The target is a nuclear transport factor 2 family protein from Actinomycetota.

Target sequence: MANVLEDIKAIEQLKYRYFRAGDTRNWGLLEATLDPDIRASYGNGLEFDSAAELVETVRKAMDNSRLTVHFAHHPEIDVDGDEASGTWLLRFRSVQKANRQLVEGAGIYTDEYRRGADGTWRISRTMLERLYEFQTSFDDTPSFELTADHLAD

Starting minibinder sequence: SAPAELQARIREGIEILENGSGEAVRAIKAAVMDLVDEYQRLKNDPDMTPEIKAELLELEVLDQGTV

This is the structural model for those sequences.
């Protein structure tokens, strides 16, 4: 019983690192959260069969023009030995500076996790089902001002 | 070729999602599924390259805004 609670905590911390890594563009940390042979599906044919392909694609797509934050909520996690599954509510925001858009949305992750031989949990499968998304233009809110951007290099 | 035409459309979509106006961005987002479907129709075409798939994946990450 106590081992399961410790595993649940570790898996929660794992998912938080996944989002922090992406939001801070720490690609090494992002790759460390993933099983090398991860199976990932984000809908509409956006699928990856390896951590290397996923991380490289996200690295190429993300640049200083986009500021993101992801919020992981309400995990329901089930642990069975060295394997686990979980569902998460996602909320995210993306401030897109070059095209002047604010994007927000929500979705449900259905994840699988695996404890490696080193004792470290990694995401072995992730599937995002999108619930809604909306965007608005800064041109429709002329008082909007991005007053700080500390990730800009 | 059909794969080369698809690649050009993907590259245009990437540019628009990165730098376009709100109207242009919305138009591309409405068209992304058509590009995915075209890729599936052409995936066995001898002119398909791994680069086209990688660029489509990049477009989809830009479109979806999150992974």
């Amino acid at each position: 019983m106590a081992n399961v609670l410790e595993d649940i905590k570790a898996i929660e911390q794992l998912k938080y690192r996944y989002f922090r890594a992406g939001d801070t563009r720490n690609w090494g940390l992002l790759e460390a959260t993933l099983d090398p042979d991860i199976r990932a599906s984000y809908g509409n044919g956006l699928e990856f069969d390896s951590a290397a392909e996923l991380v490289e694609t996200v690295r190429k797509a993300m640049d200083n023009s986009r500021l993101t934050v992801h919020f992981a909520h309400h995990p329901e996690i089930d642990v069975d030995g060295d394997e686990a599954s979980g569902t998460w509510l996602l909320r995210f925001r993306s401030v897109q500076k070059a095209n002047r858009q604010l994007v927000e949305g929500a979705g449900i992750y259905t994840d699988e996790y695996r404890r490696g031989a080193d004792g470290t949990w990694r995401i072995s499968r992730t599937m995002l089902e999108r619930l809604y998304e909306f965007q608005t233009s800064f041109d429709d809110t002329p008082s909007f001002e991005l007053t700080a951007d500390h990730l800009a290099d | 070729s059909a794969p080369a035409e698809l690649q050009a459309r993907i590259r245009e979509g990437i540019e628009i999602l990165e730098n376009g106006s709100g109207e242009a961005v919305r138009a591309i987002k409405a068209a992304v599924m058509d590009l995915v479907d075209e890729y599936q129709r052409l995936k066995n075409d001898p002119d398909m390259t791994p680069e086209i798939k990688a660029e489509l994946l990049e477009l989809e990450v830009l479109d979806q805004g999150t992974v």

All structures and binding effects described here are computed predictions, and none has been tested by experiment.

## Candidate 1: G22→P

Q: Binder G22, in helix 2, only grazes target Q101. What does proline do here?

A: Predicted binding is about the same, and the starting design is kept. Proline brushes target Q101, Q135 and S137, probably too lightly to matter. A salt bridge also appears between binder K53 and target E53, without evident benefit.

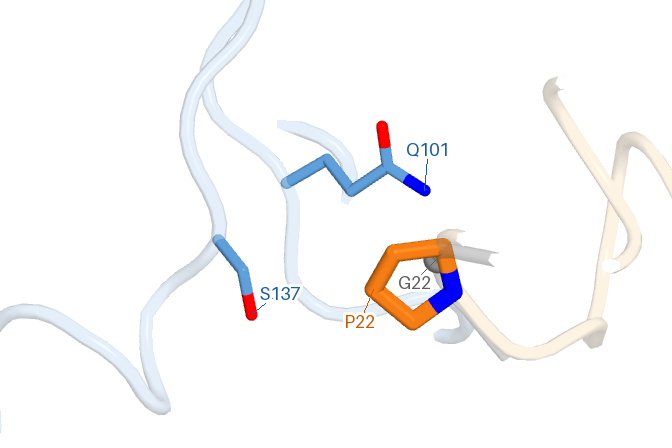
G22→P near target Q101 and S137, with the old side chain gray, the new one orange and target residues blue. Dashes in these pictures mark polar contacts in a single prediction; a bond that most other predictions lack is treated as absent in the text.

## Candidate 2: L62→H

Q: Binder L62, in helix 3, rests against target A61 and R66, and its backbone hydrogen-bonds to R66. How does histidine compare?

A: The modelled interaction gets weaker, so leucine stays. Histidine keeps the A61 contact and the backbone bond, but trades packing against R66 for a side-chain hydrogen bond. Binder L17 also loses its backbone bond to that arginine, suggesting that leucine helps hold it in a useful position.

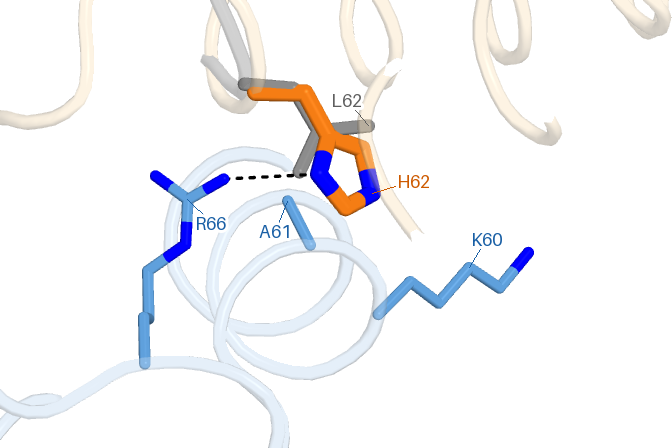
L62→H beside target K60, A61 and R66.

## Candidate 3: L57→I

Q: Binder L57, in helix 3, lies against target L46 and F48. What follows from using its isomer, isoleucine?

A: The predicted loss is large, and leucine is retained. Isoleucine keeps F48 but loses L46. Elsewhere, binder E58 loses contact with target A61, while binder V25 meets target Q101. Branching next to the backbone may fit this hydrophobic patch poorly, and it is also less favorable in a helix.

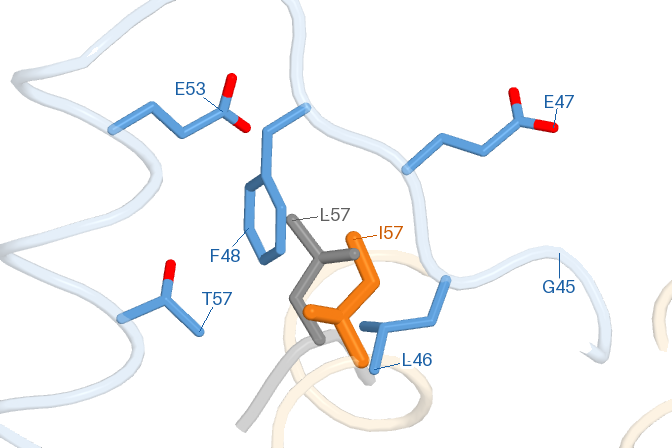
L57→I with target L46, F48 and their neighbors.

## Candidate 4: E60→M

Q: Binder E60, in helix 3, touches target L46 and hydrogen-bonds to its backbone. What happens with methionine?

A: This is a predicted gain, and the mutation is carried forward. Methionine gives up the hydrogen bond and settles against target G45 and L46. A flexible nonpolar chain probably suits this surface better than a carboxylate, which is costly to pull out of water.

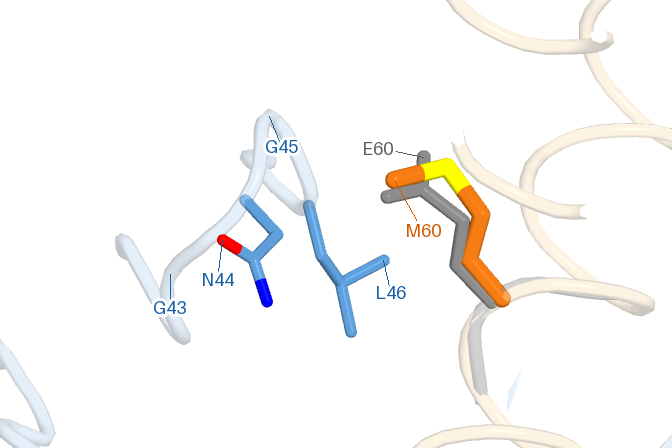
E60→M alongside target G43, N44, G45 and L46.

## Candidate 5: G65→N

Q: Binder G65, in the loop after helix 3, makes only faint contact with target M62, R66 and F92. What does asparagine change?

A: It is predicted to strengthen binding and joins M60 in the best design so far. Asparagine hydrogen-bonds to target R66, Q96 and E133 and fits against F92 and V103. Its amide can both donate and accept hydrogen bonds, which likely lets it fill a partly polar space that glycine leaves empty.

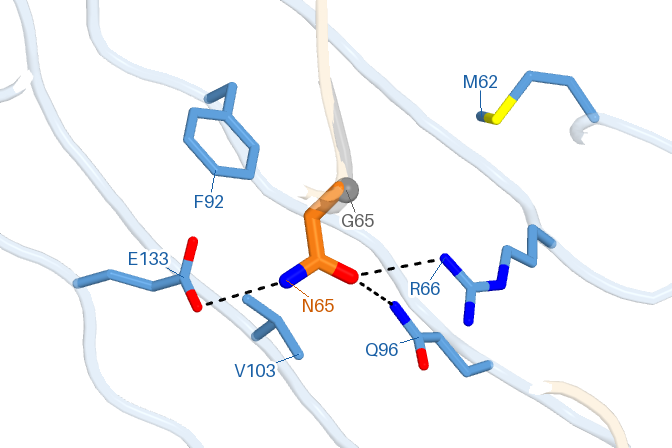
G65→N among target M62, R66, F92, Q96, V103 and E133.

## Candidate 6: E18→K

Q: Binder E18, in helix 1, sits near target D63 and shares a backbone-to-backbone hydrogen bond with target N99. What is the effect of lysine?

A: The modelled interaction gets stronger, and K18 is kept along with M60 and N65. Lysine forms a salt bridge with target D63, hydrogen-bonds to the backbone of K60, and lies along A61, D63 and S65. Replacing charge repulsion with attraction is the likely reason. The backbones of binder I16 and G20 now bond to target N99, while binder K29 loses its salt bridge to target E133.

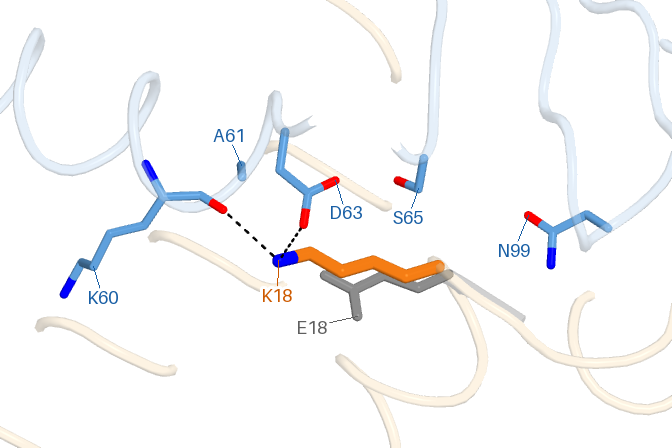
E18→K near target K60, A61, D63, S65 and N99.

## Candidate 7: T66→Q

Q: Binder T66, in the terminal loop, hydrogen-bonds to target H70, touches F92 and bonds through its backbone to R130. How does glutamine fare?

A: It brings a predicted loss, so threonine remains. Glutamine preserves those interactions and adds packing against target H70, L90 and L128, while binder N65 presses against target E133. However, binder M33 and Q64 lose their packing with target N44 and R130, respectively. The longer side chain may fit only by displacing other parts of the binder.

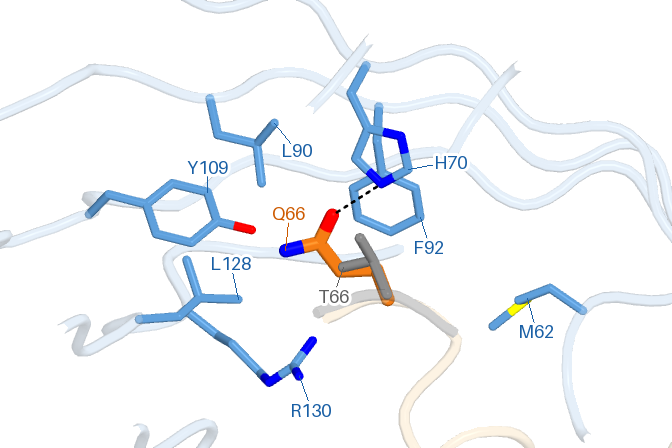
T66→Q among target residues including H70, L90, F92, L128 and R130.

## Candidate 8: P3→A

Q: Binder P3, early in helix 1, has no consistent contact with the target. What does alanine do?

A: Modelled binding is essentially unchanged, and proline stays. Alanine does not engage the target either, presumably because this position lies away from the interface.

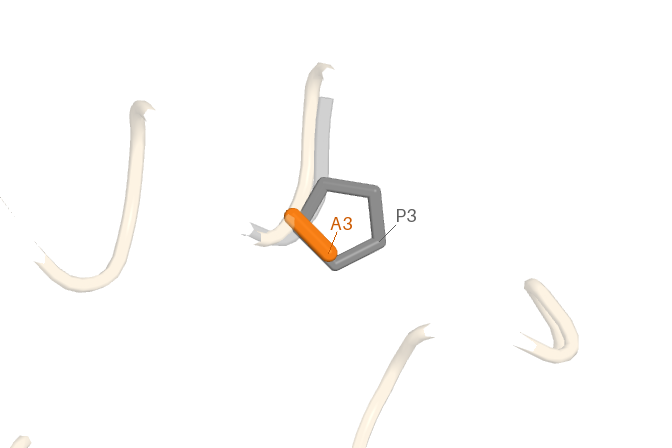
P3→A, with no target residue close enough to be drawn.

## Candidate 9: G22→P

Q: With K18, M60 and N65 in place, binder G22 in helix 2 lightly touches target N99. What does proline do in this setting?

A: There is no clear predicted gain or loss, so glycine is retained. Proline skims target N99, Q101 and S137. In both settings, the position seems too peripheral for this mutation to matter.

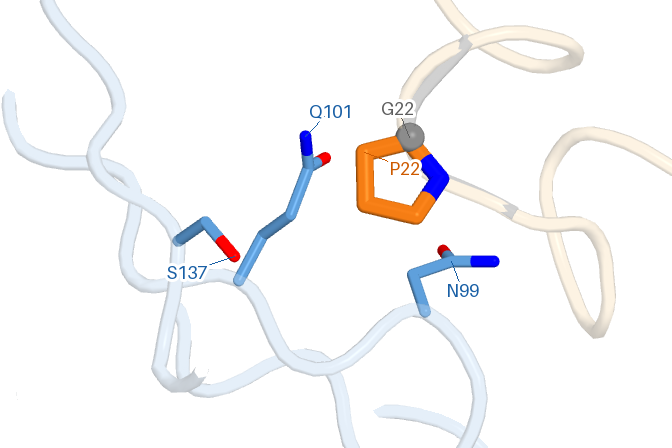
G22→P near target N99, Q101 and S137.

## Candidate 10: Q64→S

Q: Binder Q64, in helix 3, lies against target L46 and R130. Its side chain hydrogen-bonds to R130 and the backbone of target G43, and its own backbone also bonds to R130. What happens with serine?

A: The modelled interaction holds about level, and the mutation is not adopted. Serine keeps only the backbone bond to R130, and binder M33 loses contact with target N44. Glutamine's side-chain bonds may do little more than repay the cost of leaving water.

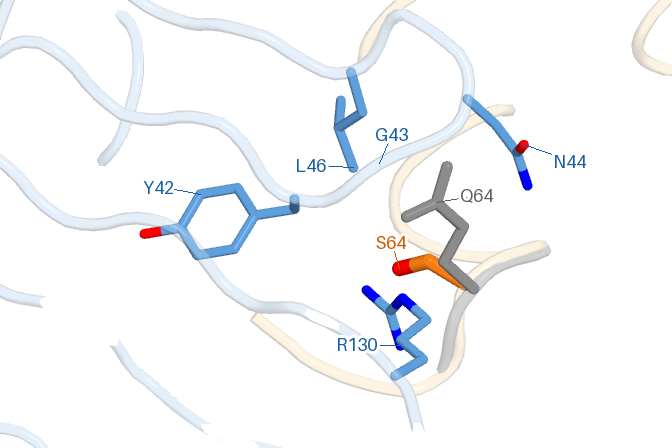
Q64→S beside target Y42, G43, N44, L46 and R130.

## Candidate 11: L57→W

Q: In the best design so far, binder L57 in helix 3 contacts target F48 and E53. How does tryptophan compare?

A: It is predicted to weaken binding greatly, so leucine stays. Tryptophan meets target L46 and F48 and hydrogen-bonds to the backbone of E47. Binder K29 and K53 gain salt bridges to target E133 and E53, and binder M60 reaches target N44. Yet binder I16 and G20 lose their bonds to target N99, and binder K18 no longer nestles against target D63. Such scattered changes suggest that the bulky ring shifts how the whole binder sits.

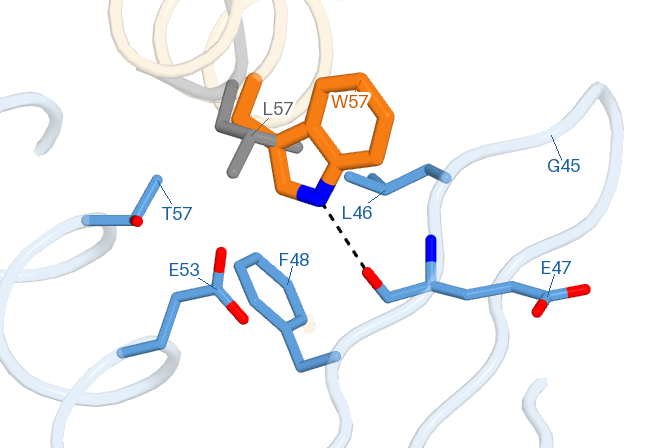
L57→W with target L46, E47, F48, E53 and their neighbors.

## Candidate 12: V61→S

Q: Binder V61, in helix 3, sits against target L46 and A61. What follows from serine?

A: The result is a predicted loss, and valine is kept. Serine only grazes target L46, F48, T57 and A61, and is probably too small and polar for this largely hydrophobic spot. Binder I16 loses its bond to target N99 and binder K18 its contact with target A61, although binder K53 gains a salt bridge to target E53.

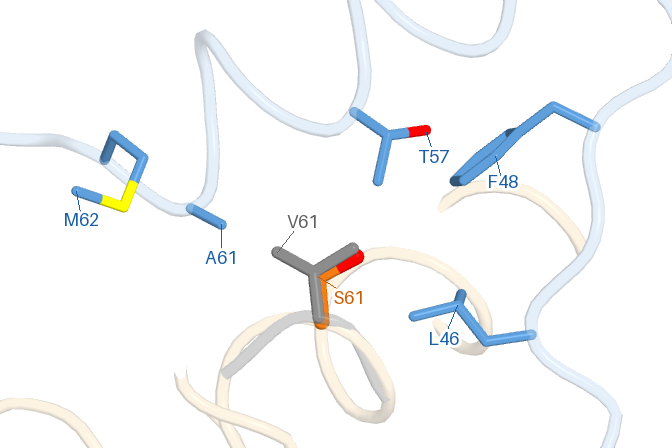
V61→S among target L46, F48, T57, A61 and M62.

## Candidate 13: K18→Q

Q: Binder K18, in helix 1, forms a salt bridge with target D63, bonds to the K60 backbone and lies along A61, D63 and S65. What does glutamine do?

A: The modelled interaction gets weaker, so lysine remains. Glutamine replaces those contacts with a hydrogen bond to the backbone of target A61. Merely avoiding a negative charge near D63 appears less useful than supplying a positive one.

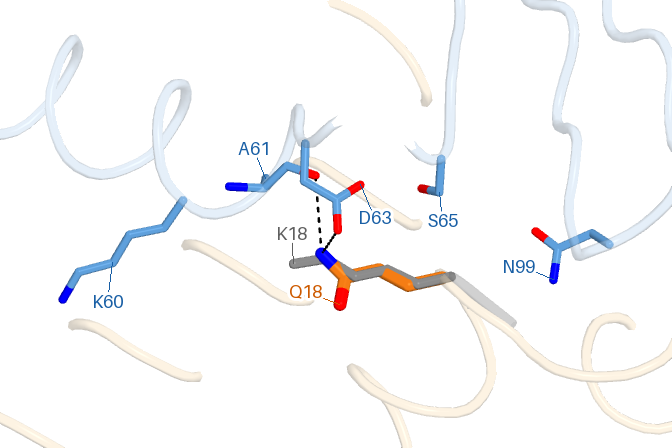
K18→Q near target K60, A61, D63, S65 and N99.

## Candidate 14: K29→G

Q: Binder K29, in helix 2, now makes only glancing contact with target E133. What happens with glycine?

A: Predicted binding hardly moves, and lysine is retained. Glycine has no lasting target contact. Binder G22 gains a backbone bond to target N99 as binder I16 loses its own, and binder R26 hydrogen-bonds to target Q101 and touches Q135. The lysine seems to contribute little, though these rearrangements could mask a cost.

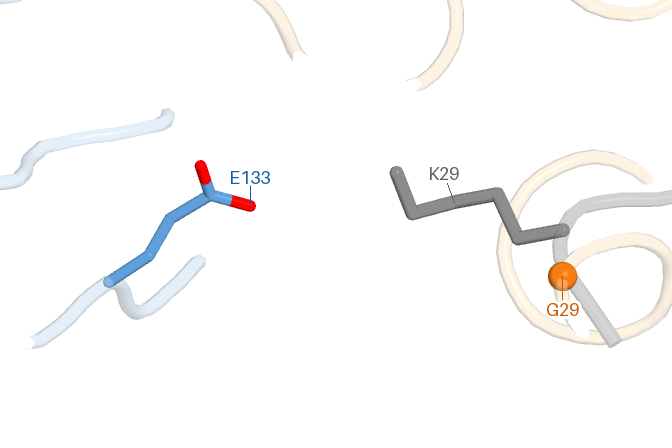
K29→G near target E133.

## Candidate 15: Q64→L

Q: Binder Q64, in helix 3, contacts target L46 and R130 and hydrogen-bonds to R130 and the G43 backbone. How does leucine fare?

A: The modelled interaction is about as strong as before, and glutamine stays. Leucine loses the side-chain hydrogen bonds but rests against target N44, L46 and R130. Glutamine, serine and leucine all keep the backbone bond to R130, which may matter more here than the side chain.

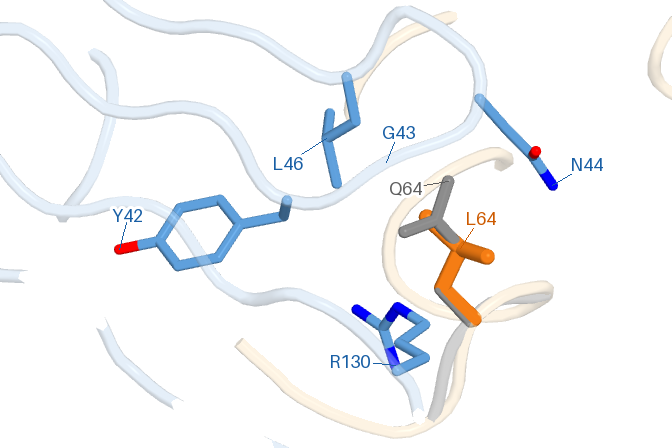
Q64→L beside target Y42, G43, N44, L46 and R130.

## Candidate 16: K18→M

Q: Binder K18, in helix 1, runs along target A61 and S65, pairs with D63 and bonds to the K60 backbone. What is the effect of methionine?

A: It is predicted to weaken binding, so lysine is kept. Methionine makes only a backbone-to-backbone bond with target N99, and binder I16 and G20 lose their bonds to that residue. As with glutamine, a long neutral chain apparently cannot stand in for lysine's charged tip.

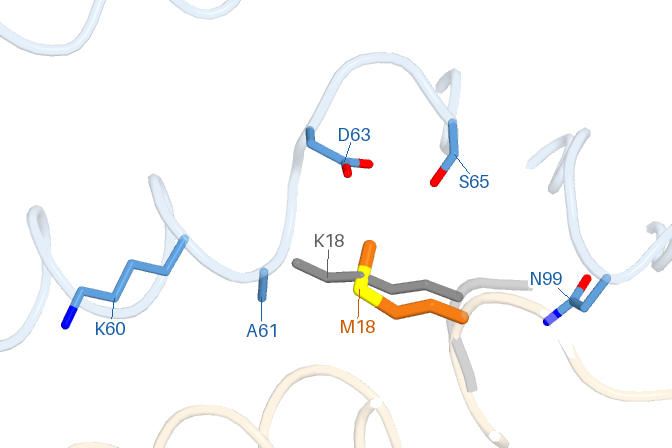
K18→M near target K60, A61, D63, S65 and N99.

## Candidate 17: M33→H

Q: Binder M33, in helix 2, leans against target N44. What does histidine change?

A: Predicted binding stays about the same, and methionine remains. Histidine makes no consistent target contact, suggesting that the contact with N44 adds little.

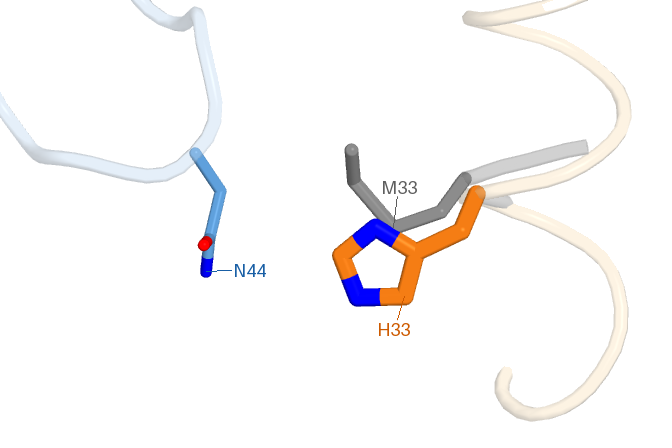
M33→H near target N44.

## The best design and what the target favors

The best design overall carries E18→K, E60→M and G65→N. It shows a large predicted gain over the start, and its interface is modelled with confidence.

Final sequence: SAPAELQARIREGIEILKNGSGEAVRAIKAAVMDLVDEYQRLKNDPDMTPEIKAELLELMVLDQNTV

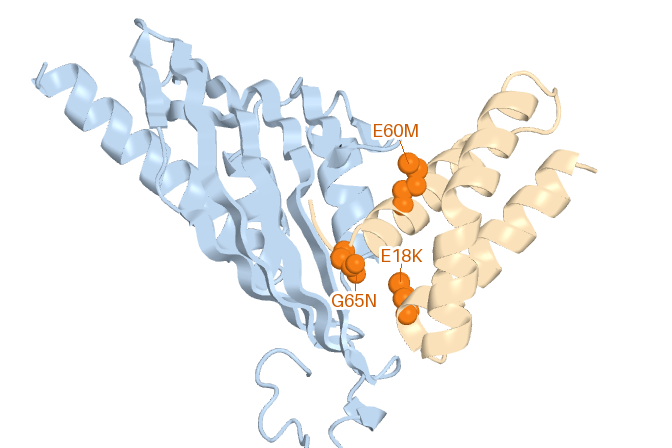
The whole final complex, with the target pale blue, the binder pale orange and the side chains that differ from the start as orange spheres.

The predictions favor an interface carried by binder helix 3 and the loop after it. Along the helix, they favor well-fitted nonpolar side chains: L57 against target F48, M60 against target G45 and L46, V61 against target L46 and A61, and L62 against target A61 and R66.

In the loop, they favor compact polar residues. Binder N65 bonds to target R66, Q96 and E133, and binder T66 to target H70. The binder backbone also takes part, bonding to target R130 from positions 64 and 66, and to target Y18, Y42 and Y109 from V67. In helix 1, the preference is for a positively charged lysine at binder position 18, facing target D63.

Binder positions 3, 22, 29, 33 and 64 tolerate the mutations tried. The predictions weigh most heavily against isoleucine or tryptophan at binder position 57. They also disfavor acidic or neutral residues at 18, glutamate at 60, serine at 61, histidine at 62, glycine at 65 and glutamine at 66, even where the side chain adds contacts of its own.